Shaping a minibinder for an insect ADF-H domain

The target is an ADF-H domain-containing protein from Neoptera.

Target sequence: MTSNNMCDIKDDVKDALKEFRFRKNPKNAALLLKVDREKQKICVDELIENVQIEELQDIIPEHEPRYIIYTYKMEHSDGRISYPMCFIFYTPSNIQMELQVLYAGMKLVLQREAGLTRVYEVRELEELTEDWLKEKLSR

Starting minibinder: SPLPGETEEELERRKERRRRLKKFLKALKPLLKMMKEENRRRGGGMSIEELEETIRMIEALLRKLDAEDAADAQ

Predicted starting complex, target first:
């Protein structure tokens, strides 16, 4: 039987990721995750429906890192619509080194669990724009 | 013992930071071992460089904290 490993993702976080990935009517939406420093565990911060990526600049505290799972409603030139899901790590540089290493390490745990392929990092909230995201998605 | 100018509360926060870093390092090392084994079995795969770098950063922070304690003990 598996034991409780500090790097294991809590069941409620796994459930939130699954529900976010497999929503029936996807829209521009964000699932925000953070790390509880004392327990060294990823936890759900907030699920935000119908949110443009720029709005996250006003929602996320500037001095705290966040993991952002963002579903972008992408309209293609041929009329097709897709919903790429992106993992964006907001990692401000002017914070305690312990917090920086904690989030860097737990990011790797989360990437393994969530199976995410579109992984991006930003140092400033002002980088979170639709133009930036479109550029990342075109690569 | 406290560093010059360090209050008792600041000392306790520094000790707790060391404890948390040691705990986190103990959790990450098995993860690194597991990822290396998976990459070997598959002939490649996920990059482990980020995890190795994170571990090195934690170890460097702990060495800095240990050096501060050794200076206090003299």
């Amino acid at each position: 039987m598996t034991s409780n490993n500090m790097c294991d993702i809590k069941d409620d976080v796994k459930d939130a990721l699954k529900e976010f990935r497999f929503r029936k009517n996807p829209k521009n939406a964000a699932l925000l995750l953070k790390v509880d420093r004392e327990k060294q565990k990823i936890c759900v911060d907030e699920l935000i429906e119908n949110v443009q990526i720029e709005e996250l600049q006003d929602i996320i505290p500037e001095h705290e890192p966040r993991y952002i799972i963002y579903t972008y409603k992408m309209e293609h030139s041929d009329g097709r619509i897709s919903y790429p899901m992106c993992f964006i790590f907001y990692t401000p540089s002017n914070i305690q080194m312990e917090l920086q290493v904690l989030y860097a390490g737990m990011k790797l745990v989360l990437q393994r669990e969530a199976g995410l392929t579109r992984v991006y990092e930003v140092r400033e909230l002002e980088e979170l724009t639709e133009d930036w995201l479109k550029e990342k998605l075109s690569r | 013992s406290p560093l010059p100018g360090e209050t008792e509360e600041e000392l306790e926060r520094r000790k707790e930071r060391r404890r948390r870093l040691k705990k986190f390092l103990k959790a990450l090392k098995p993860l690194l071992k597991m990822m290396k084994e998976e990459n070997r079995r598959r002939g490649g795969g996920m990059s482990i460089e980020e995890l190795e770098e994170t571990i090195r950063m934690i170890e460097a922070l702990l060495r800095k904290l240990d050096a501060e304690d050794a200076a206090d003990a003299q």

All structures and effects below come from computer prediction, not measurement, and real binding may differ.

Design 1. What happens on changing alanine 27 to valine? In the starting design, our first incumbent, this residue of the binder's first helix rests against the target's Met6. Prediction: binding is weaker. Val27 only grazes Met6, and although the binder's Leu31 and Met34 now reach that residue, its Lys23 lets go. Valine branches close to the backbone, which may make it awkward in a helix while adding little reach.

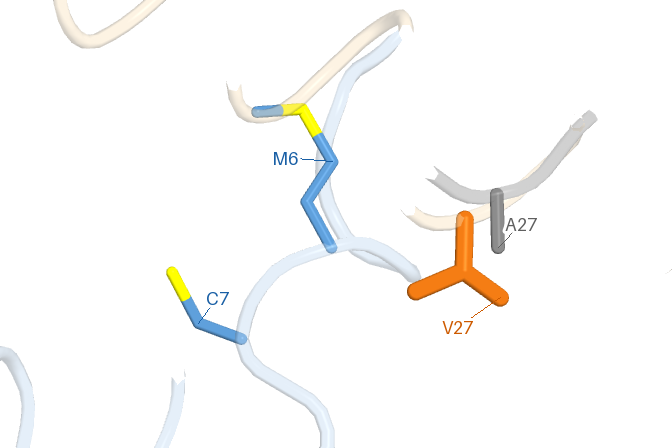
Alanine 27 to valine beside the target's Met6 and Cys7, with the old side chain gray, the new one orange and target residues blue. Dashes in these pictures mark polar contacts in a single prediction; a bond that most other predictions lack is treated as absent in the text.

Design 2. How does the binder respond to changing leucine 61 to serine? Leu61, on its second helix, lies against Met97 and Val101 in a target helix. Prediction: binding is much weaker, and the binder cannot be placed with confidence. A small, polar serine probably leaves this greasy patch uncovered.

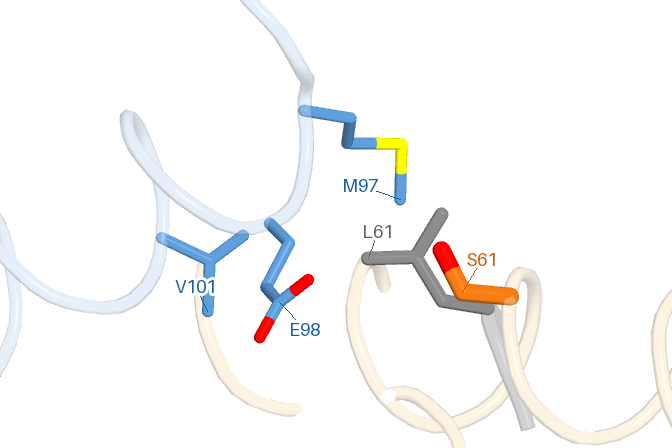
Leucine 61 to serine, with the target's Met97, Glu98 and Val101.

Design 3. What about alanine 27 to phenylalanine? The incumbent still has only a methyl group here, touching the target's Met6. Prediction: binding becomes much stronger, and this design is the new incumbent. Phe27 meets Cys7 in a target loop, along with Met106 and Val109 in the neighboring helix. The ring seems to bridge nonpolar surfaces that alanine and valine are too short to span.

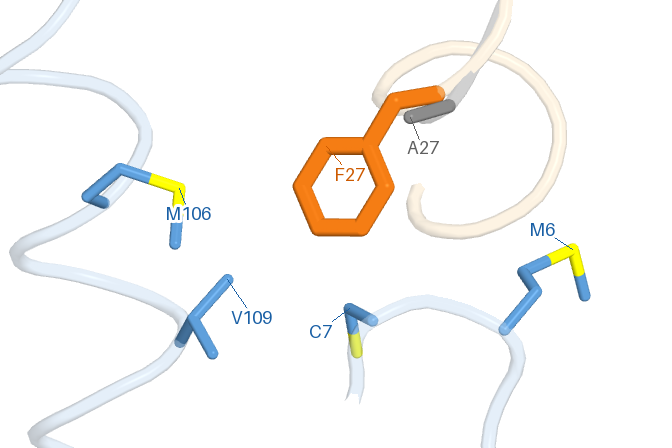
Alanine 27 to phenylalanine, with the target's Met6, Cys7, Met106 and Val109.

Design 4. What comes of changing phenylalanine 24 to leucine? This ring on the first helix nestles among the target's Gln40, Leu102, Gly105 and Met106. Prediction: far weaker binding, with no reliable arrangement of the two chains. Leucine is hydrophobic too, so size and shape are the likely issue. A broad ring can fill the space beside a glycine, which has no side chain, more fully than leucine can.

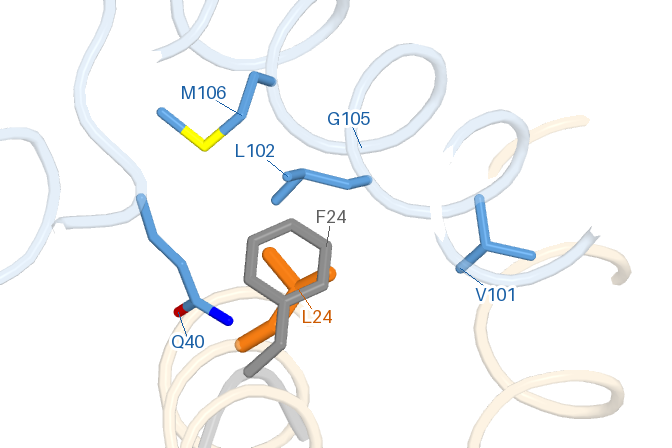
Phenylalanine 24 to leucine, shown with the target's Gln40, Leu102, Gly105 and Met106.

Design 5. How does leucine 28 to tyrosine fare? One helical turn beyond the binder's Phe24, Leu28 just brushes the target's Gly105. Prediction: binding weakens sharply, and the binder's position becomes uncertain. Light contact need not mean spare room. Tyrosine may be too bulky this close to the target's backbone, or its hydroxyl may be buried without a partner.

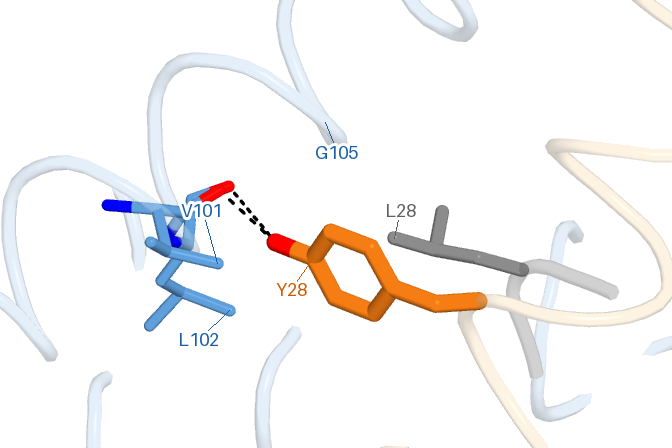
Leucine 28 to tyrosine near the target's Val101, Leu102 and Gly105.

Design 6. And leucine 31 to phenylalanine? Further along the first helix, Leu31 sits at the fringe of the target's Met6, Cys7, Val109 and Arg112. Prediction: binding is about the same, so the incumbent stays. Phe31 leans on the target's Leu108, Val109 and Arg112, while the binder's Phe27 picks up Asp8 and its Met34 picks up Arg112. The site apparently has room for a ring, but the added contacts bring no clear benefit.

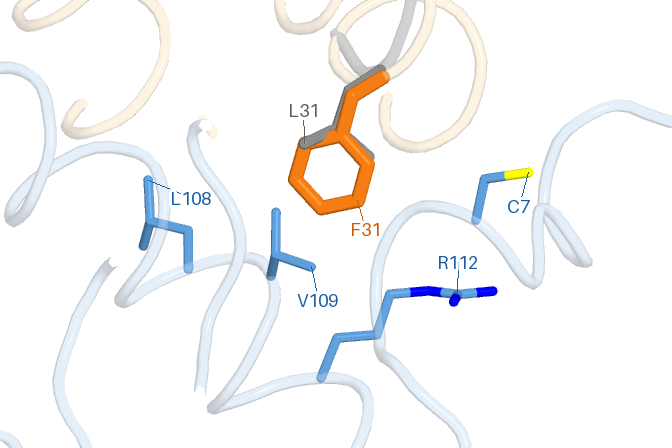
Leucine 31 to phenylalanine, with the target's Cys7, Leu108, Val109 and Arg112.

Design 7. What is the effect of glutamate 50 to glycine? Glu50, on the second helix, forms a salt bridge with the target's Lys107 and touches Leu108, though it also lies near the similarly charged Glu121. Prediction: much weaker binding, without a dependable model of the complex. Glycine removes both the charge pair and the side-chain contact, and it tends to loosen helices. Any of these could outweigh relief from the repulsion.

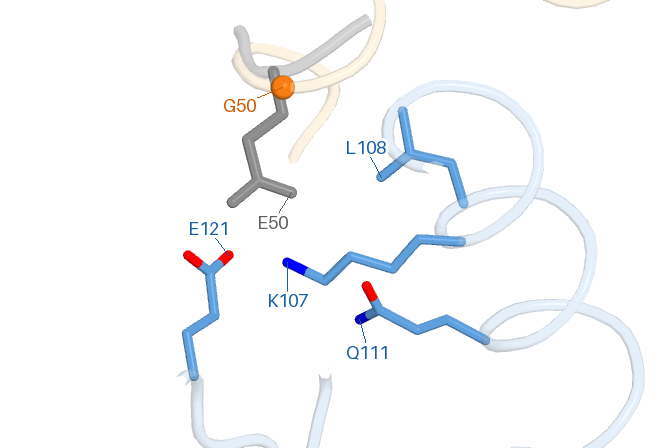
Glutamate 50 to glycine, overlaid on the incumbent's pose, with the target's Lys107, Leu108, Gln111 and Glu121.

Design 8. How about leucine 61 to methionine? The incumbent's leucine covers the target's Met97 and Val101. Prediction: binding is essentially unchanged, and the mutation is not kept. Met61 holds both contacts and extends to the target's Glu98, while the binder's Arg20 loses its salt bridge to the target's Glu38. Set beside the serine result, this suggests that the position needs a sizeable nonpolar side chain but allows some freedom in shape.

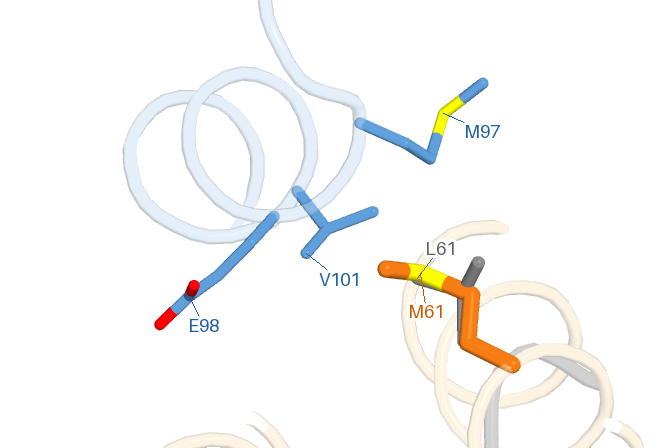
Leucine 61 to methionine alongside the target's Met97, Glu98 and Val101.

Design 9. What follows from changing arginine 20 to tryptophan? Arg20, on the first helix, makes salt bridges with the target's Glu38 and Glu98 and a hydrogen bond to Gln40 involving the backbone. It also presses against the target's Arg37, another positive charge. Prediction: binding is far weaker, and no trustworthy pose emerges. A large, rigid indole may fit poorly among these charged and polar groups.

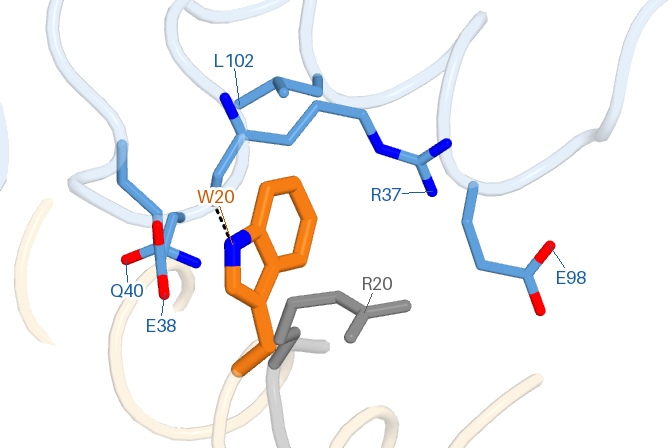
Arginine 20 to tryptophan, with the target's Arg37, Glu38, Gln40 and Glu98.

Design 10. Where does leucine 51 to methionine lead? This residue of the second helix sits against the target's Leu108. Prediction: binding is much weaker, and the docking is left in doubt. The earlier contact does not explain such a response to a mild swap. Leucine's branched shape may matter here, perhaps in holding the binder's own helices together.

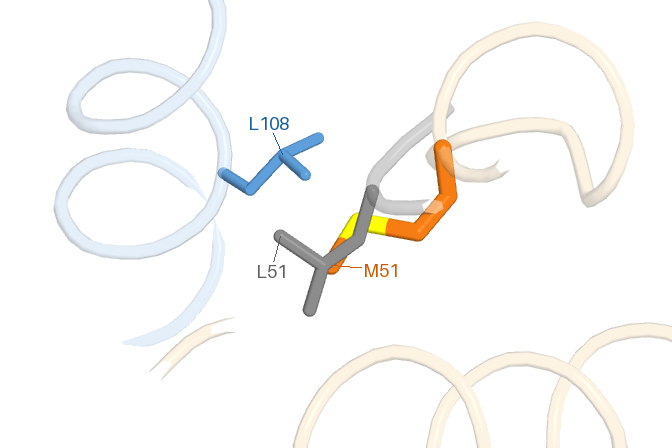
Leucine 51 to methionine next to the target's Leu108.

Design 11. What does leucine 21 to glutamine do? Leu21, on the first helix, touches the target's Glu98. Prediction: little change in binding, and the incumbent remains. Gln21 keeps that contact. Elsewhere, the binder's Leu28 settles against the target's Gly105 and its Leu32 and Met35 reach Leu108, while its Arg17 leaves Glu98 and its Arg20 moves away from Arg37. With a charged neighbor, position 21 plausibly accepts either a polar or a nonpolar side chain.

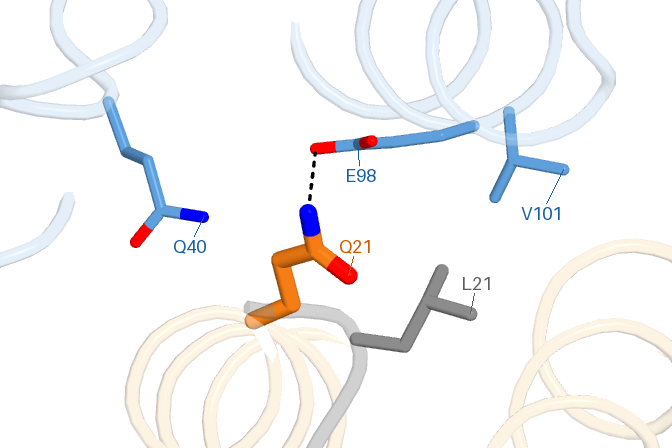
Leucine 21 to glutamine, with the target's Gln40, Glu98 and Val101.

Design 12. What happens with arginine 20 to methionine? The incumbent's arginine pairs with the target's Glu38 and Glu98, bonds to Gln40 and lies close to Arg37. Prediction: binding is weaker. Met20 touches the target's Glu38 and Gln40 and keeps the hydrogen bond. It makes no salt bridges, though the binder's Arg17 forms one with Glu98. A flexible chain seems easier to accommodate than tryptophan, but a greasy one may still be a poor match for such polar surroundings.

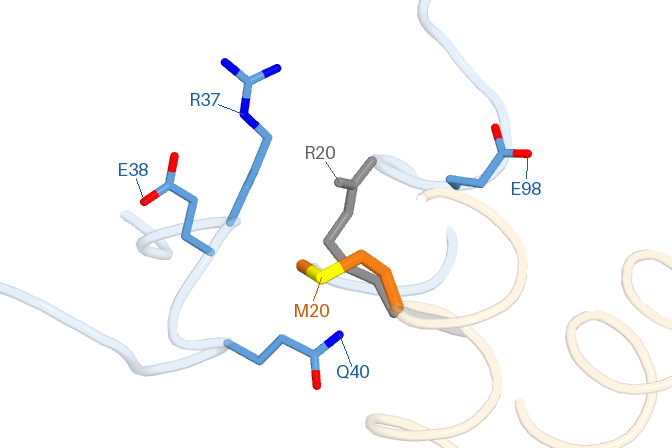
Arginine 20 to methionine among the target's Arg37, Glu38, Gln40 and Glu98.

Design 13. How does arginine 17 to histidine turn out? Arg17, early in the first helix, lies against the target's Glu98. Prediction: binding weakens greatly, with no well-defined placement of the binder. Histidine is shorter and usually neutral, so it probably cannot replace a long, positive side chain beside this acidic part of the target.

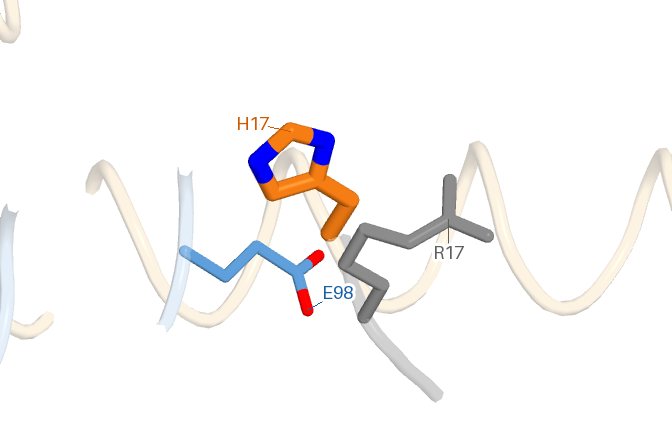
Arginine 17 to histidine near the target's Glu98.

Design 14. What results from changing the binder's glutamate 38 to arginine? Toward the far end of the first helix, this glutamate forms a salt bridge with the target's Arg112. Prediction: far weaker binding, and the geometry of the complex is unresolved. Reversing the charge would set one arginine opposite another, likely turning attraction into repulsion.

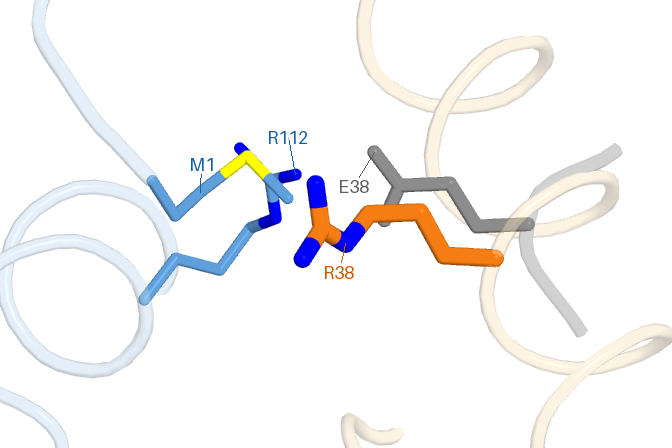
Glutamate 38 to arginine, superimposed on the incumbent's pose, with the target's Met1 and Arg112.

Design 15. What about methionine 35 to serine? Met35, on the first helix, also lies against the target's Arg112. Prediction: binding comes out weaker. Ser35 makes no consistent contact with the target. Arginine has a hydrocarbon stalk beneath its charged tip, and methionine can probably cover that stalk where serine falls short.

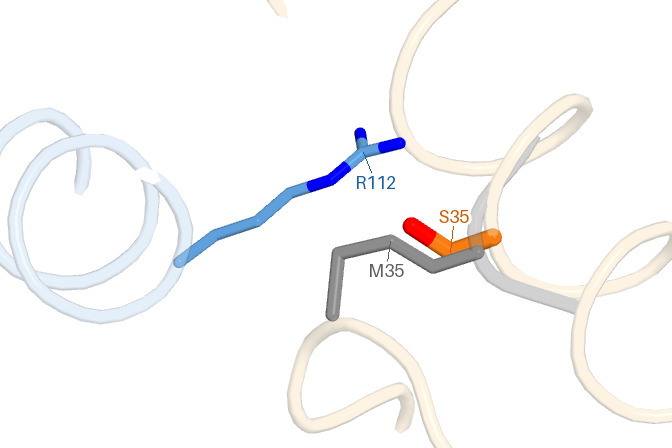
Methionine 35 to serine beside the target's Arg112.

Design 16. How does the binder take to changing its glutamate 38 to tryptophan? The incumbent's side chain is paired by charge with the target's Arg112. Prediction: the mutation gives weaker binding. Trp38 only skims Arg112. Aromatic rings can stack with arginine, but this one apparently fails to make up for the salt bridge. The predicted loss is milder than with arginine, as expected if removing the attraction costs less than reversing it.

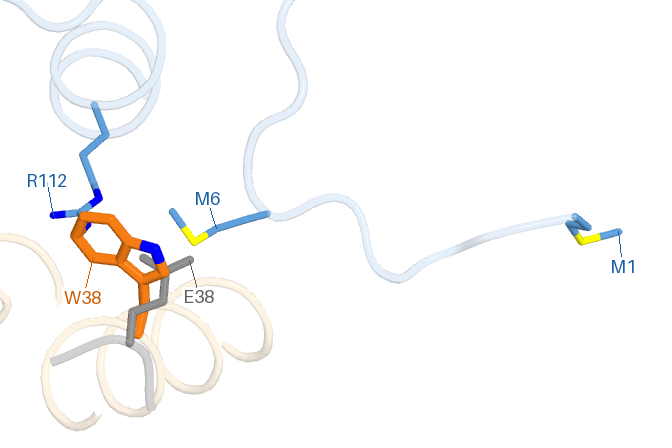
Glutamate 38 to tryptophan, with the target's Met1, Met6 and Arg112.

Design 17. What comes of arginine 20 to aspartate? In the incumbent, Arg20 bridges to the target's Glu38 and Glu98, bonds to Gln40 and crowds the positive Arg37. Prediction: binding is stronger, and this design becomes the incumbent. The binder shifts, leaving Asp20 in only faint contact with Gln40. The binder's Arg17 trades Glu98 for a salt bridge with the target's Glu38, Leu21 reaches Leu102, Phe24 gains Met6 but loses Gly105, and Phe27 leaves Val109. Escaping Arg37 cannot be the whole explanation, since methionine also removes the positive charge. A short, acidic side chain may let the helix reseat in a way the larger ones do not, though the contacts leave the cause open.

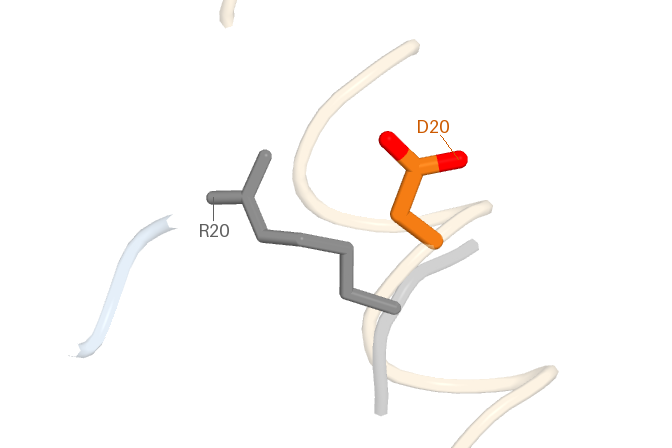
Arginine 20 to aspartate, with the previous binder laid onto the new pose and no target residue near enough to be drawn.

The best design overall carries two mutations, alanine 27 to phenylalanine and arginine 20 to aspartate. Its predicted binding is much stronger than that of the starting design, and its interface is modelled with confidence.

Final sequence: SPLPGETEEELERRKERRRDLKKFLKFLKPLLKMMKEENRRRGGGMSIEELEETIRMIEALLRKLDAEDAADAQ

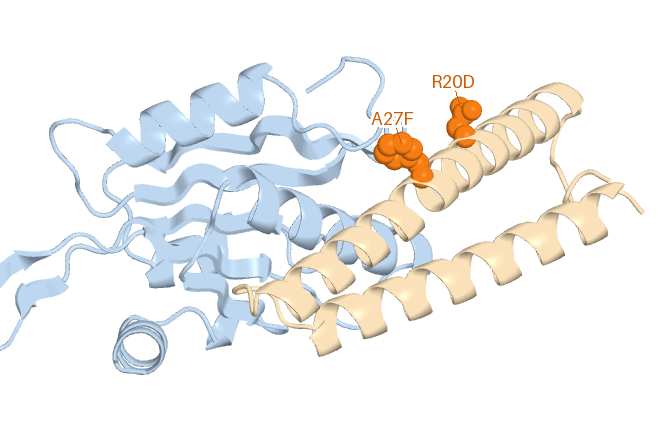
The final complex, with the target pale blue, the binder pale orange and the side chains that differ from the start as orange spheres.

For this target, the predictions favor a nonpolar center built around the binder's Phe24 and Phe27. In the final model, Phe24 meets the target's Met6, Cys7, Gln40, Leu102 and Met106, while Phe27 lies along the loop from Asn5 to Cys7. The binder's other hydrophobic residues follow the target's helix: Leu28 at Gly105, Leu51 at Leu108, Met35 at Leu108 and Arg112, and leucine or methionine 61 at Met97 and Val101. Position 31 also tolerates phenylalanine, and position 21 glutamine.

Around that center, the predictions favor complementary charges, with the binder's Arg17 facing the target's Glu38, its own Glu38 facing Arg112, and its Glu50 facing Lys107. At position 20 they prefer a short aspartate that hardly meets the target, even over an arginine with salt bridges.

They argue against shrinking the side chains at binder positions 24, 35, 50 and 61, and against histidine at 17, large nonpolar residues at 20, valine at 27, tyrosine at 28, methionine at 51, and giving up the negative charge at 38.